The target is a Streptococcus protein, or possibly one domain of it, annotated as containing a Phage-Barnase-EndoU-ColicinE5/D-RelE like nuclease 3 domain.

Target sequence: MQKVTEVGKFSQEIITEFGLSYNENDPIILAKNRKKHMLKRHGDEFADFEKTYSQIPDILTTPDYVGLHPDGKSLQFVKLLEENTLVAVRLDPKNGSVRTMYPLTDNKLKNYLDAKRMRKM

Its binding site is rich in positive charge, with Arg34, Arg41 and Lys108 on helices, Arg90 and Arg99 on strands, and Lys116 and Arg117 in a loop. Tyr102, Tyr112 and the loop bearing His69 and Pro70 offer rings to pack against. The binder is a 70-residue minibinder with two helices.

Starting binder sequence: QNYTAADLAADEQMRAYFAQAEKEFRKMMKKKRKKQAKALAKKTKAQIEDEEEDELLDYNRGEMDKVLAQ

Modelled complex:
Amino acid sequence: MQKVTEVGKFSQEIITEFGLSYNENDPIILAKNRKKHMLKRHGDEFADFEKTYSQIPDILTTPDYVGLHPDGKSLQFVKLLEENTLVAVRLDPKNGSVRTMYPLTDNKLKNYLDAKRMRKM
Amino acid sequence: QNYTAADLAADEQMRAYFAQAEKEFRKMMKKKRKKQAKALAKKTKAQIEDEEEDELLDYNRGEMDKVLAQ
């Protein structure tokens, strides 16, 4: 059994905005083994992976943009840090679960915004 | 954000795009699992499913980059 940490909560604003089936303050969790997966798949994409990983709670609590993936199964939280960072949260039955993160270039962020895939918070 | 009728139609088109993309992804993974059957015999069903979801996230990132760049 892997250890999990609560790294965020669903605000009422996000629940209402995206029509989610949660109660206010339902948790968003991050399992310890996800760090290894993120580092392996995306670590080389970040200038300082460890620093950005430690900022996941800030990204989830005070995002600059949030969007529902078109498949309806995950929310994408974006914060404009030294590198714009996207954190993908799977919408499990009773909680959100952080799955991955990767940087988002300014051009790709613009494309998301032009297509209305993200909403400013 | 201002949502128009055109915006709602675009949302439905994007939803359909990713529904089809996931079908193609699952087809590819089924073939991959058949080719790797010996190695997969060492993993639990839950491990296989979790790893496949991680691969789907990377696949969907690529598809989103493509469709939004058009």
């Amino acid at each position: 059994m892997q250890k999990v940490t609560e790294v965020g909560k669903f605000s009422q604003e996000i629940i209402t905005e995206f029509g989610l089936s949660y109660n206010e303050n339902d948790p968003i969790i991050l399992a310890k083994n996800r760090k290894k997966h993120m580092l392996k798949r995306h670590g080389d994409e970040f200038a300082d992976f460890e620093k950005t990983y430690s900022q996941i709670p800030d990204i989830l609590t005070t995002p600059d943009y949030v969007g529902l993936h078109p498949d309806g199964k995950s929310l994408q939280f974006v914060k404009l840090l030294e590198e714009n960072t996207l954190v993908a949260v799977r919408l499990d039955p009773k909680n959100g679960s952080v799955r991955t993160m990767y940087p988002l270039t300014d051009n790709k962020l613009k494309n998301y915004l032009d297509a209305k895939r993200m909403r400013k918070m | 954000q201002n949502y128009t009728a055109a915006d709602l139609a675009a949302d439905e088109q994007m939803r359909a795009y990713f529904a089809q993309a996931e079908k193609e992804f699952r087809k590819m993974m089924k073939k991959k699992r058949k080719k790797q059957a010996k190695a997969l015999a060492k993993k639990t069903k839950a491990q296989i499913e979790d790893e496949e979801e991680d691969e789907l996230l990377d696949y969907n990132r690529g598809e989103m980059d493509k469709v939004l760049a058009q």

All structures and outcomes here are computed, and none has been confirmed by experiment. Each trial makes replacements in the incumbent, the best binder so far, and is compared with it.

## Trial 1

What happens when binder Glu55 goes to Met and Asn60 to Phe?

Prediction: The pair is expected to help, and both replacements are carried forward. On helix 2, Phe60 keeps the packing Asn60 had against target His69 and extends it to Asp71, plausibly through its broader surface. Glu55 only grazed target Arg41, and Met55 has no lasting contact. An unfavorable approach of binder Glu22 to target Asp71 also disappears. Neither replacement can be credited alone.

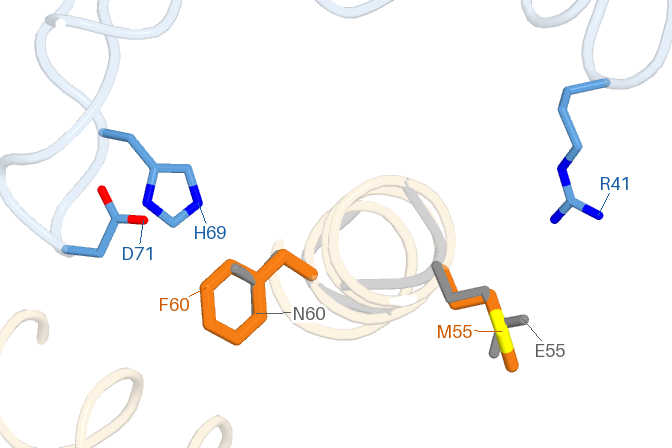
Binder Asn60 to Phe and Glu55 to Met with target Arg41, His69 and Asp71; old side chains are gray, new ones orange and target residues blue. Each close-up shows one of several predicted models, with close polar atoms joined by dashes; the text goes by what most predictions agree on, which may be fewer bonds.

## Trial 2

How does the binder fare with Asp7 to Glu and Leu68 to Phe?

Prediction: Binding is predicted to weaken, so the incumbent stays. On helix 1, Glu7 preserves the packing and salt bridge with target Lys116. Near the end of helix 2, Phe68 retains target Tyr112 and Arg117 but trades Asn111 for Pro70 and Ala115. Binder Arg61, Met64 and Asp65 also gain contacts, so the contacts do not readily explain the decline.

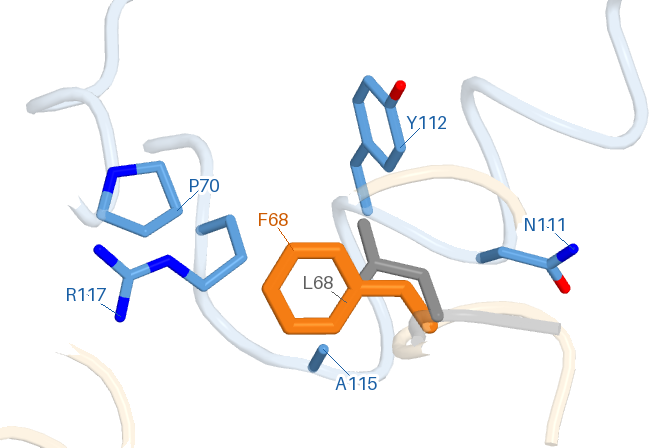
Binder Leu68 to Phe among target Pro70, Asn111, Tyr112, Ala115 and Arg117.

## Trial 3

What does binder Asp11 to Gln do on its own?

Prediction: Binding is expected to stay about the same, and the replacement is not kept. Asp11, on helix 1, forms a salt bridge with target Arg117, whereas neutral Gln only brushes it. The bridge seems to add little, perhaps because water competes for both charges.

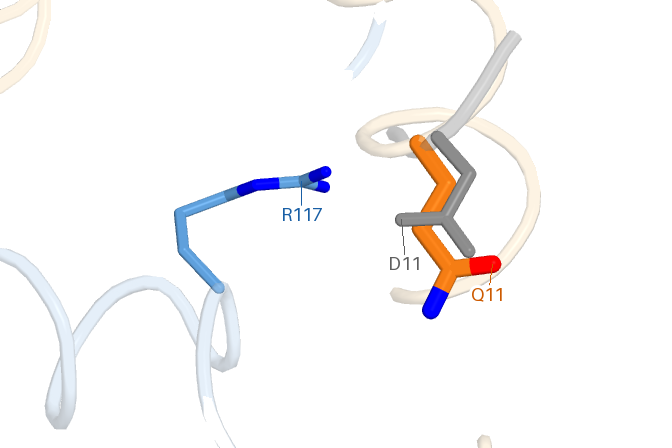
Binder Asp11 to Gln beside target Arg117.

## Trial 4

What follows from binder Glu22 to Gln together with Asp50 to Gln?

Prediction: The pair is expected to hurt badly and is dropped. The model no longer places the binder reliably, so new contacts cannot be read. In the incumbent, Glu22 on helix 1 pairs with target Lys73, and Asp50 on helix 2 with target Arg34 and Arg99. Amides cannot form those salt bridges, though this trial cannot say which loss matters.

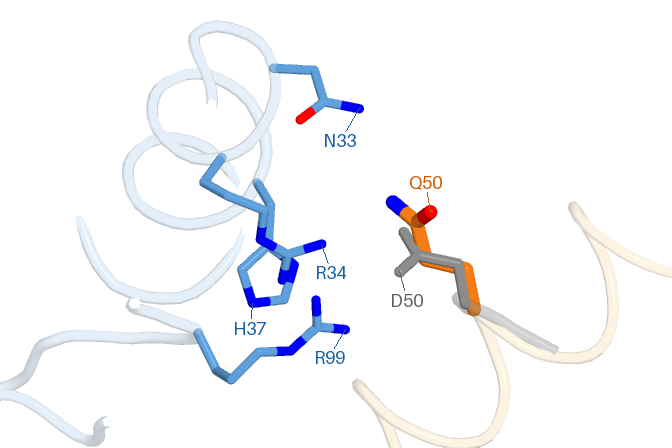
Binder Asp50 to Gln with target Asn33, Arg34, His37 and Arg99.

## Trial 5

What is the effect of binder Phe18 to Tyr?

Prediction: This replacement is predicted to weaken binding sharply and is discarded. Phe18, on helix 1, rests against target His69 and Pro70, while the Tyr variant has no dependable bound position. Tyr adds only a hydroxyl, which suggests that this spot lacks room or a hydrogen-bonding partner for it.

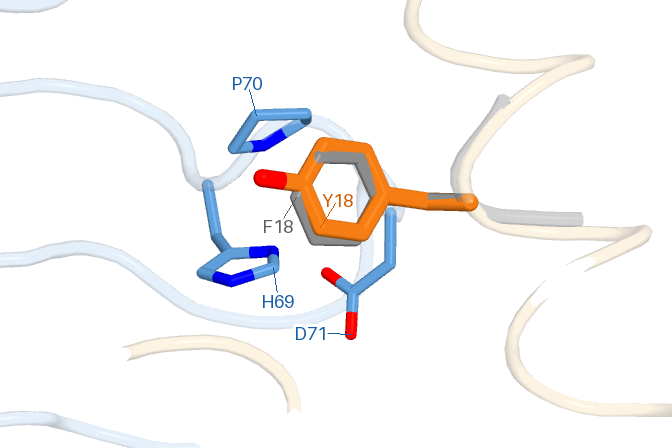
Binder Phe18 to Tyr with target His69, Pro70 and Asp71.

## Trial 6

How do binder Leu57 to Asp and Asp65 to Phe work out?

Prediction: A large loss of binding is expected, and the incumbent stands. The modelled complex becomes uncertain. Both positions lie on helix 2, where Leu57 packs against target Arg99 and Asp65 forms a salt bridge with target Lys108. Asp57 offers a complementary charge but less nonpolar surface, and Phe65 cannot pair with a charge. Either could be responsible.

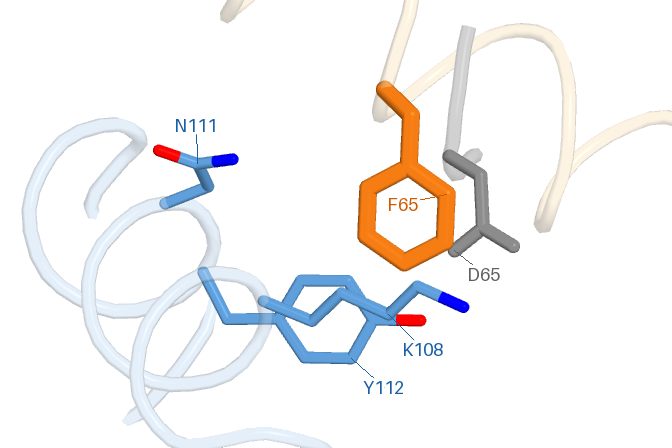
Binder Asp65 to Phe with target Lys108, Asn111 and Tyr112.

## Trial 7

What comes of binder Phe18 to Trp with Asp50 to Asn?

Prediction: Together they are predicted to weaken binding greatly, and neither is kept. No trustworthy arrangement emerges. Trp may be too bulky for the place Phe holds against target His69 and Pro70. Asn resembles Asp in shape but lacks the charge that engages target Arg34 and Arg99. The two effects cannot be separated.

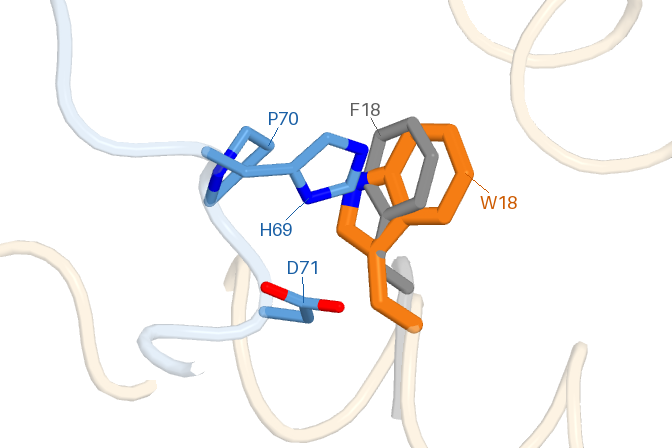
Binder Phe18 to Trp with target His69, Pro70 and Asp71.

## Trial 8

What if binder Glu22 goes to Lys and Phe60 to Ser?

Prediction: These replacements are expected to hurt severely and are set aside. The binder's placement is left in doubt. Lys22 would put a positive charge where Glu paired with target Lys73, and little Ser60 would give up most of the surface that Phe lays against target His69 and Asp71. Both may contribute.

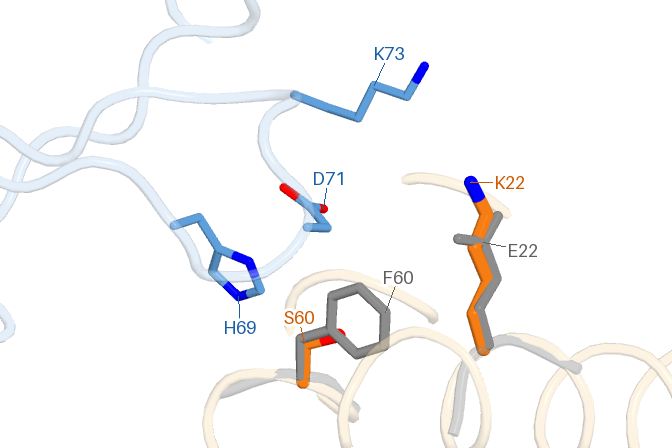
Binder Phe60 to Ser and Glu22 to Lys with target His69, Asp71 and Lys73.

## Trial 9

How does the binder respond to Asp11 to Ser and Leu68 to Arg?

Prediction: Much weaker binding is predicted, so the incumbent remains. The model finds no convincing complex. Ser11 gives up the bridge to target Arg117, but that cost little in trial 3. Suspicion therefore leans toward Arg68, which brings positive charge to where Leu packed against target Asn111, Tyr112 and the likewise positive Arg117.

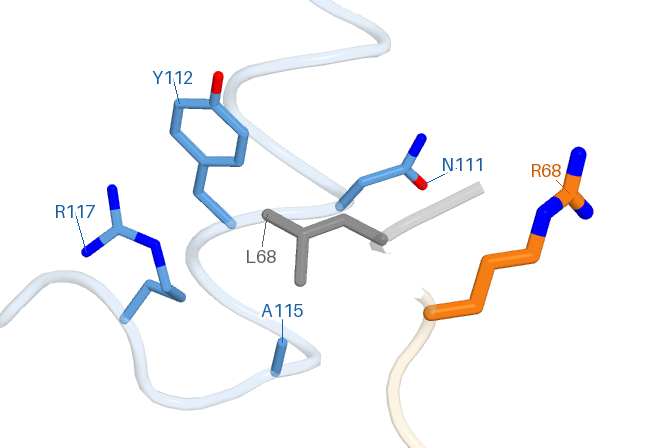
Binder Leu68 to Arg with target Asn111, Tyr112, Ala115 and Arg117.

## Trial 10

What results from binder Met14 to Trp and Phe18 to Gln?

Prediction: The combination is expected to hurt greatly and is not adopted. It yields no reliable binding position. Met14 and Phe18, a turn apart on helix 1, both cover target Pro70, and Phe18 also meets His69. A bulky ring at one position and a polar amide at the other could each spoil this nonpolar fit.

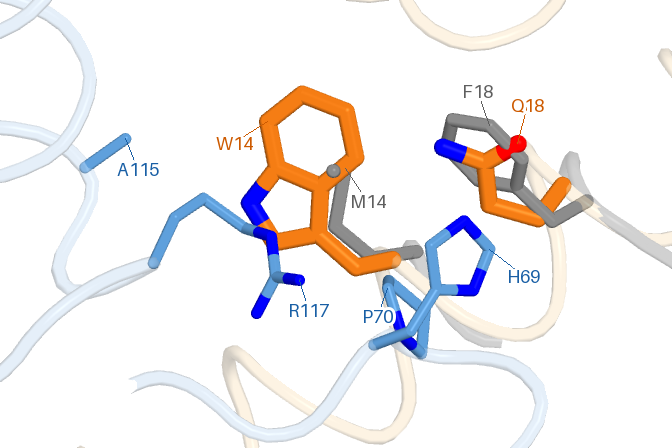
Binder Phe18 to Gln and Met14 to Trp with target His69, Pro70, Ala115 and Arg117.

## Trial 11

What happens with binder Asn2 to Ser?

Prediction: Binding is predicted to be essentially unchanged, and Asn stays. In the binder's opening loop, Asn2 makes a backbone hydrogen bond to target Lys116, while Ser2 has no persistent contact. Chain ends are often mobile, which may explain why this bond counts for little.

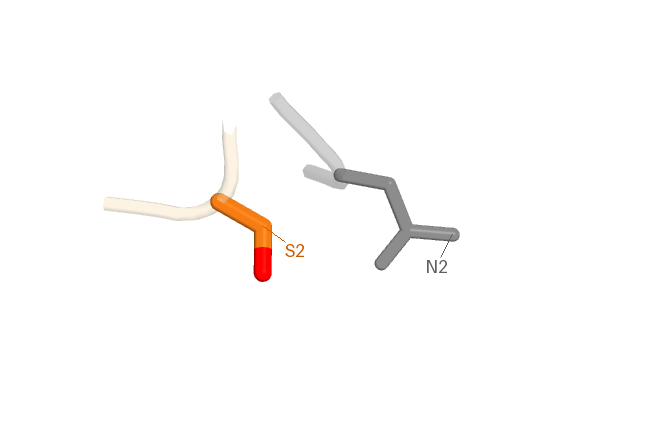
Binder Asn2 to Ser, with the old binder overlaid on the new pose and no target residue near enough to draw.

## Trial 12

How do binder Arg61 to Ser and Leu68 to Gln affect the design?

Prediction: They are predicted to weaken binding considerably, and both are dropped. The docking becomes unreliable. From helix 2, Arg61 hydrogen-bonds to target His42, forms a salt bridge with Glu45 and packs on Tyr102, a span Ser is too short to cover. Gln68 puts a polar group where Leu met target Asn111, Tyr112 and Arg117. Neither change is isolated.

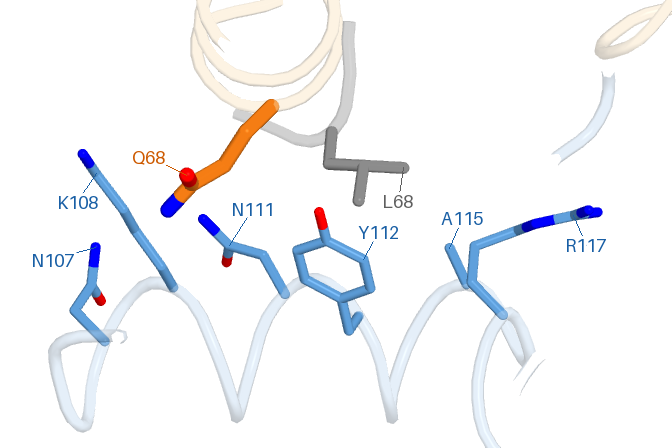
Binder Leu68 to Gln, overlaid on the incumbent's pose, with target Lys108, Asn111, Tyr112 and Arg117.

## Trial 13

What do binder Phe60 to Lys and Leu68 to His do together?

Prediction: The incumbent holds, as the pair is expected to hurt heavily. No bound arrangement is well supported. Lys60 could in principle pair with target Asp71, but it removes the ring that packed there and on His69. His68 is more polar and rigid than the Leu beside target Tyr112. Lost nonpolar packing at either position is a plausible cause.

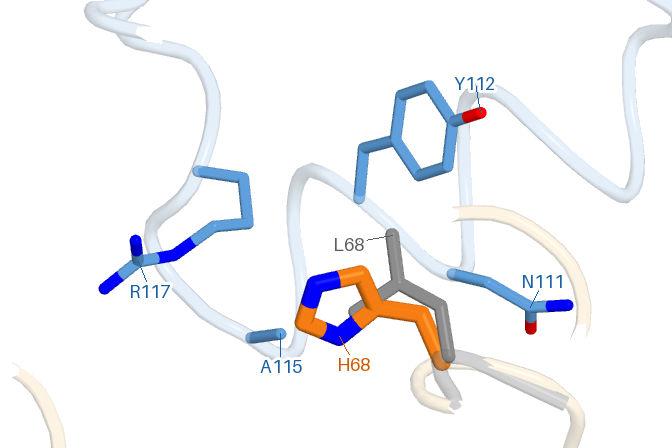
Binder Leu68 to His with target Asn111, Tyr112, Ala115 and Arg117.

## Trial 14

What is the effect of binder Ala37 to Lys?

Prediction: This replacement is predicted to strengthen binding greatly and joins the incumbent. Neither Ala nor Lys at this helix 1 position makes a lasting contact with the target, so the contacts do not explain the gain. An indirect effect on the binder's own fold is possible but unproven.

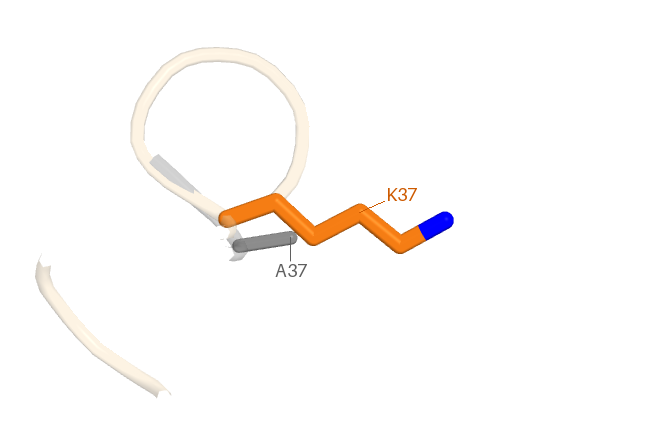
Binder Ala37 to Lys, with no target residue near enough to draw.

## Trial 15

With binder Lys37 in place, what do Asp7 to Glu and Leu68 to Phe do?

Prediction: The pair is expected to hurt by a wide margin and is again left out. Phe68 shifts its packing from target Asn111 toward Pro70 and Ala115, as in trial 2. This time Glu7 loses its hold on target Lys116, and binder Arg61 loses its hydrogen bond to target His42. Those losses may outweigh the contacts gained along helix 2.

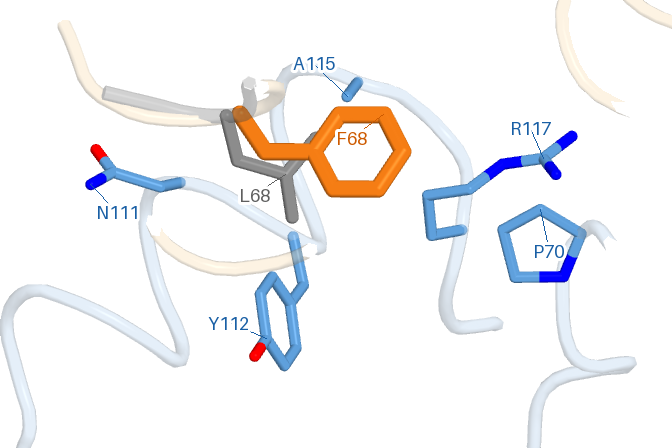
Binder Leu68 to Phe with target Pro70, Asn111, Tyr112, Ala115 and Arg117.

## Trial 16

What follows from binder Asp11 to Glu and Glu53 to Arg?

Prediction: Binding is predicted to weaken steeply, and neither is retained. Glu11 keeps the bridge to target Arg117. On helix 2, Glu53 only skimmed target Arg99, while Arg53 lies against target Arg90, positive beside positive. Binder Asp50 switches from target Arg34 to Arg90, and binder Asp54 and Leu68 lose some packing. Repulsion at position 53 is the likelier cause, though it is not tested alone.

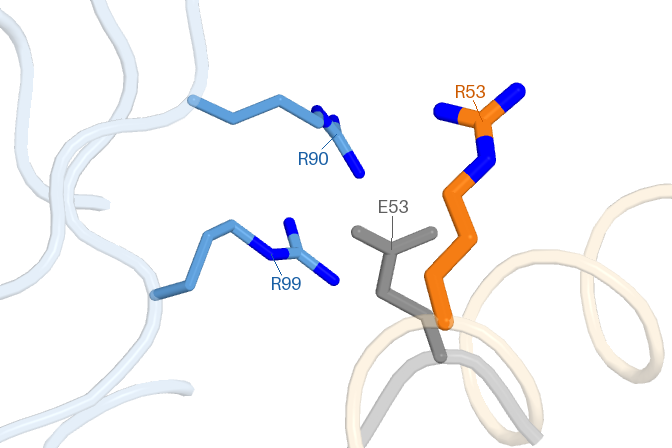
Binder Glu53 to Arg with target Arg90 and Arg99.

## Trial 17

How does the binder fare with Phe18 to Tyr and Glu22 to Gly?

Prediction: These are expected to hurt a great deal, leaving the incumbent in place. The model cannot settle on a complex. Tyr18, at the spot facing target His69 and Pro70, did as much alone in trial 5. Gly22 removes the bridge to target Lys73 and may loosen helix 1, but its share is unknown.

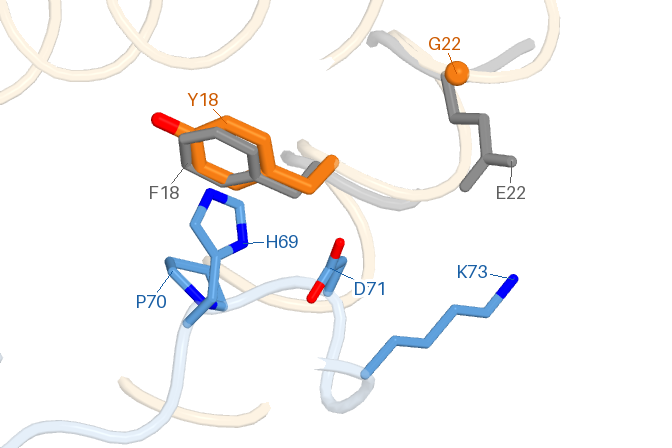
Binder Phe18 to Tyr and Glu22 to Gly with target His69, Pro70, Asp71 and Lys73.

## Trial 18

What comes of binder Asp11 to Gln together with Glu22 to Gln?

Prediction: The pair is predicted to strengthen binding, and both are carried forward. The salt bridges to target Arg117 and Lys73 vanish, and neither Gln keeps a regular contact. Meanwhile binder Glu53 gains salt bridges to target Arg90 and Arg99, perhaps because the binder settles differently. The tolerance of Gln22 here points to Asp50 as the costly loss in trial 4, although the incumbent has since changed.

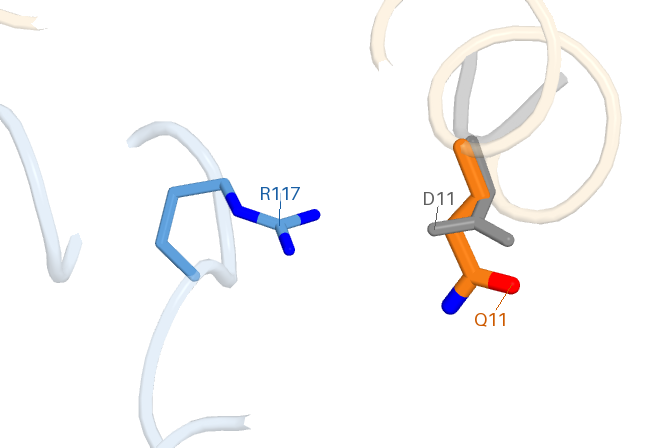
Binder Asp11 to Gln with target Arg117.

## Trial 19

What does binder Phe18 to Leu do?

Prediction: It is expected to hurt, so Phe stays. Leu still packs on target Pro70 but no longer reaches His69. Despite some new contacts elsewhere, binder Leu57, Phe60 and Met64 lose packing on target Arg99, Asp71 and Tyr112, respectively. With the Tyr result, this suggests that position 18 depends on the particular size and shape of Phe as well as its nonpolar character.

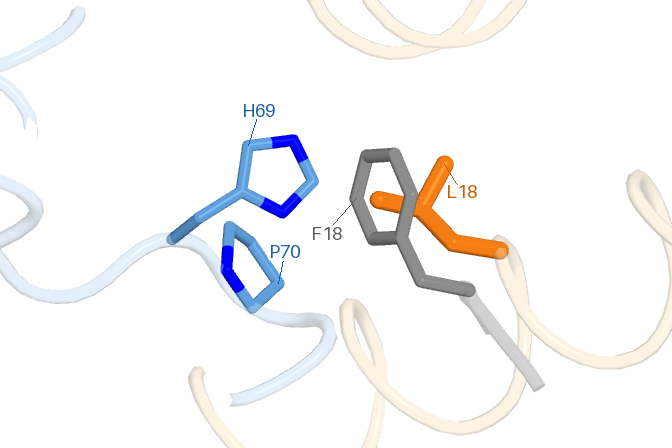
Binder Phe18 to Leu with target His69 and Pro70.

## The overall best design

The best design comes from trial 18 and carries Asp11 to Gln, Glu22 to Gln, Ala37 to Lys, Glu55 to Met and Asn60 to Phe. It is predicted to bind far more strongly than the starting binder, with a confidently modelled interface.

Final binder sequence: QNYTAADLAAQEQMRAYFAQAQKEFRKMMKKKRKKQKKALAKKTKAQIEDEEEDMLLDYFRGEMDKVLAQ

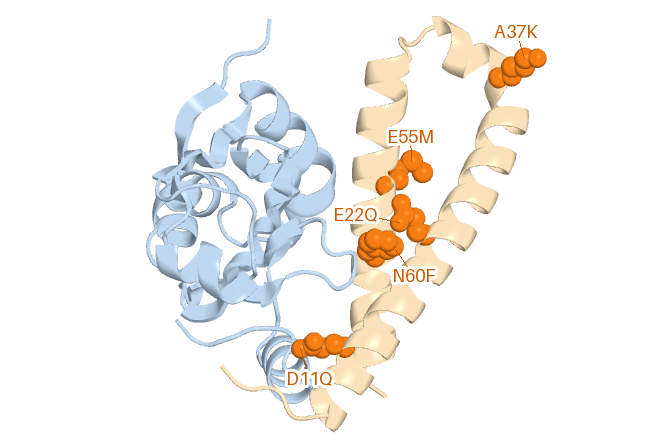
The whole final complex, with the target pale blue, the binder pale orange and side chains that differ from the start as orange spheres.

## What this target wants

The predictions favor an acidic face on binder helix 2. Asp50, Glu53, Asp54 and Asp58 meet the cluster of target Arg34, Arg41, Arg90 and Arg99, while binder Asp65 pairs with target Lys108. Binder Arg61 supplies a long, positive side chain for target His42, Glu45 and Tyr102. On helix 1, binder Asp7 pairs with target Lys116.

They also favor well-fitted nonpolar side chains: binder Met14, Phe18 and Phe60 around the target's His69 to Asp71 loop, binder Leu57 against target Arg99 and Thr100, and binder Met64 and Leu68 against target Tyr112. The binder's acids at 11 and 22 appear dispensable, and its Lys37 is favored for reasons the contacts do not reveal.

The predictions argue against replacing binder Phe18 or Leu68, neutralizing Asp50, putting positive charge at 53, or using Ser or Lys at 60. Only the warning about Phe18 rests on single replacements. The others are inferred from pairs, and binder Asp54, Asp58 and Met64 were never varied.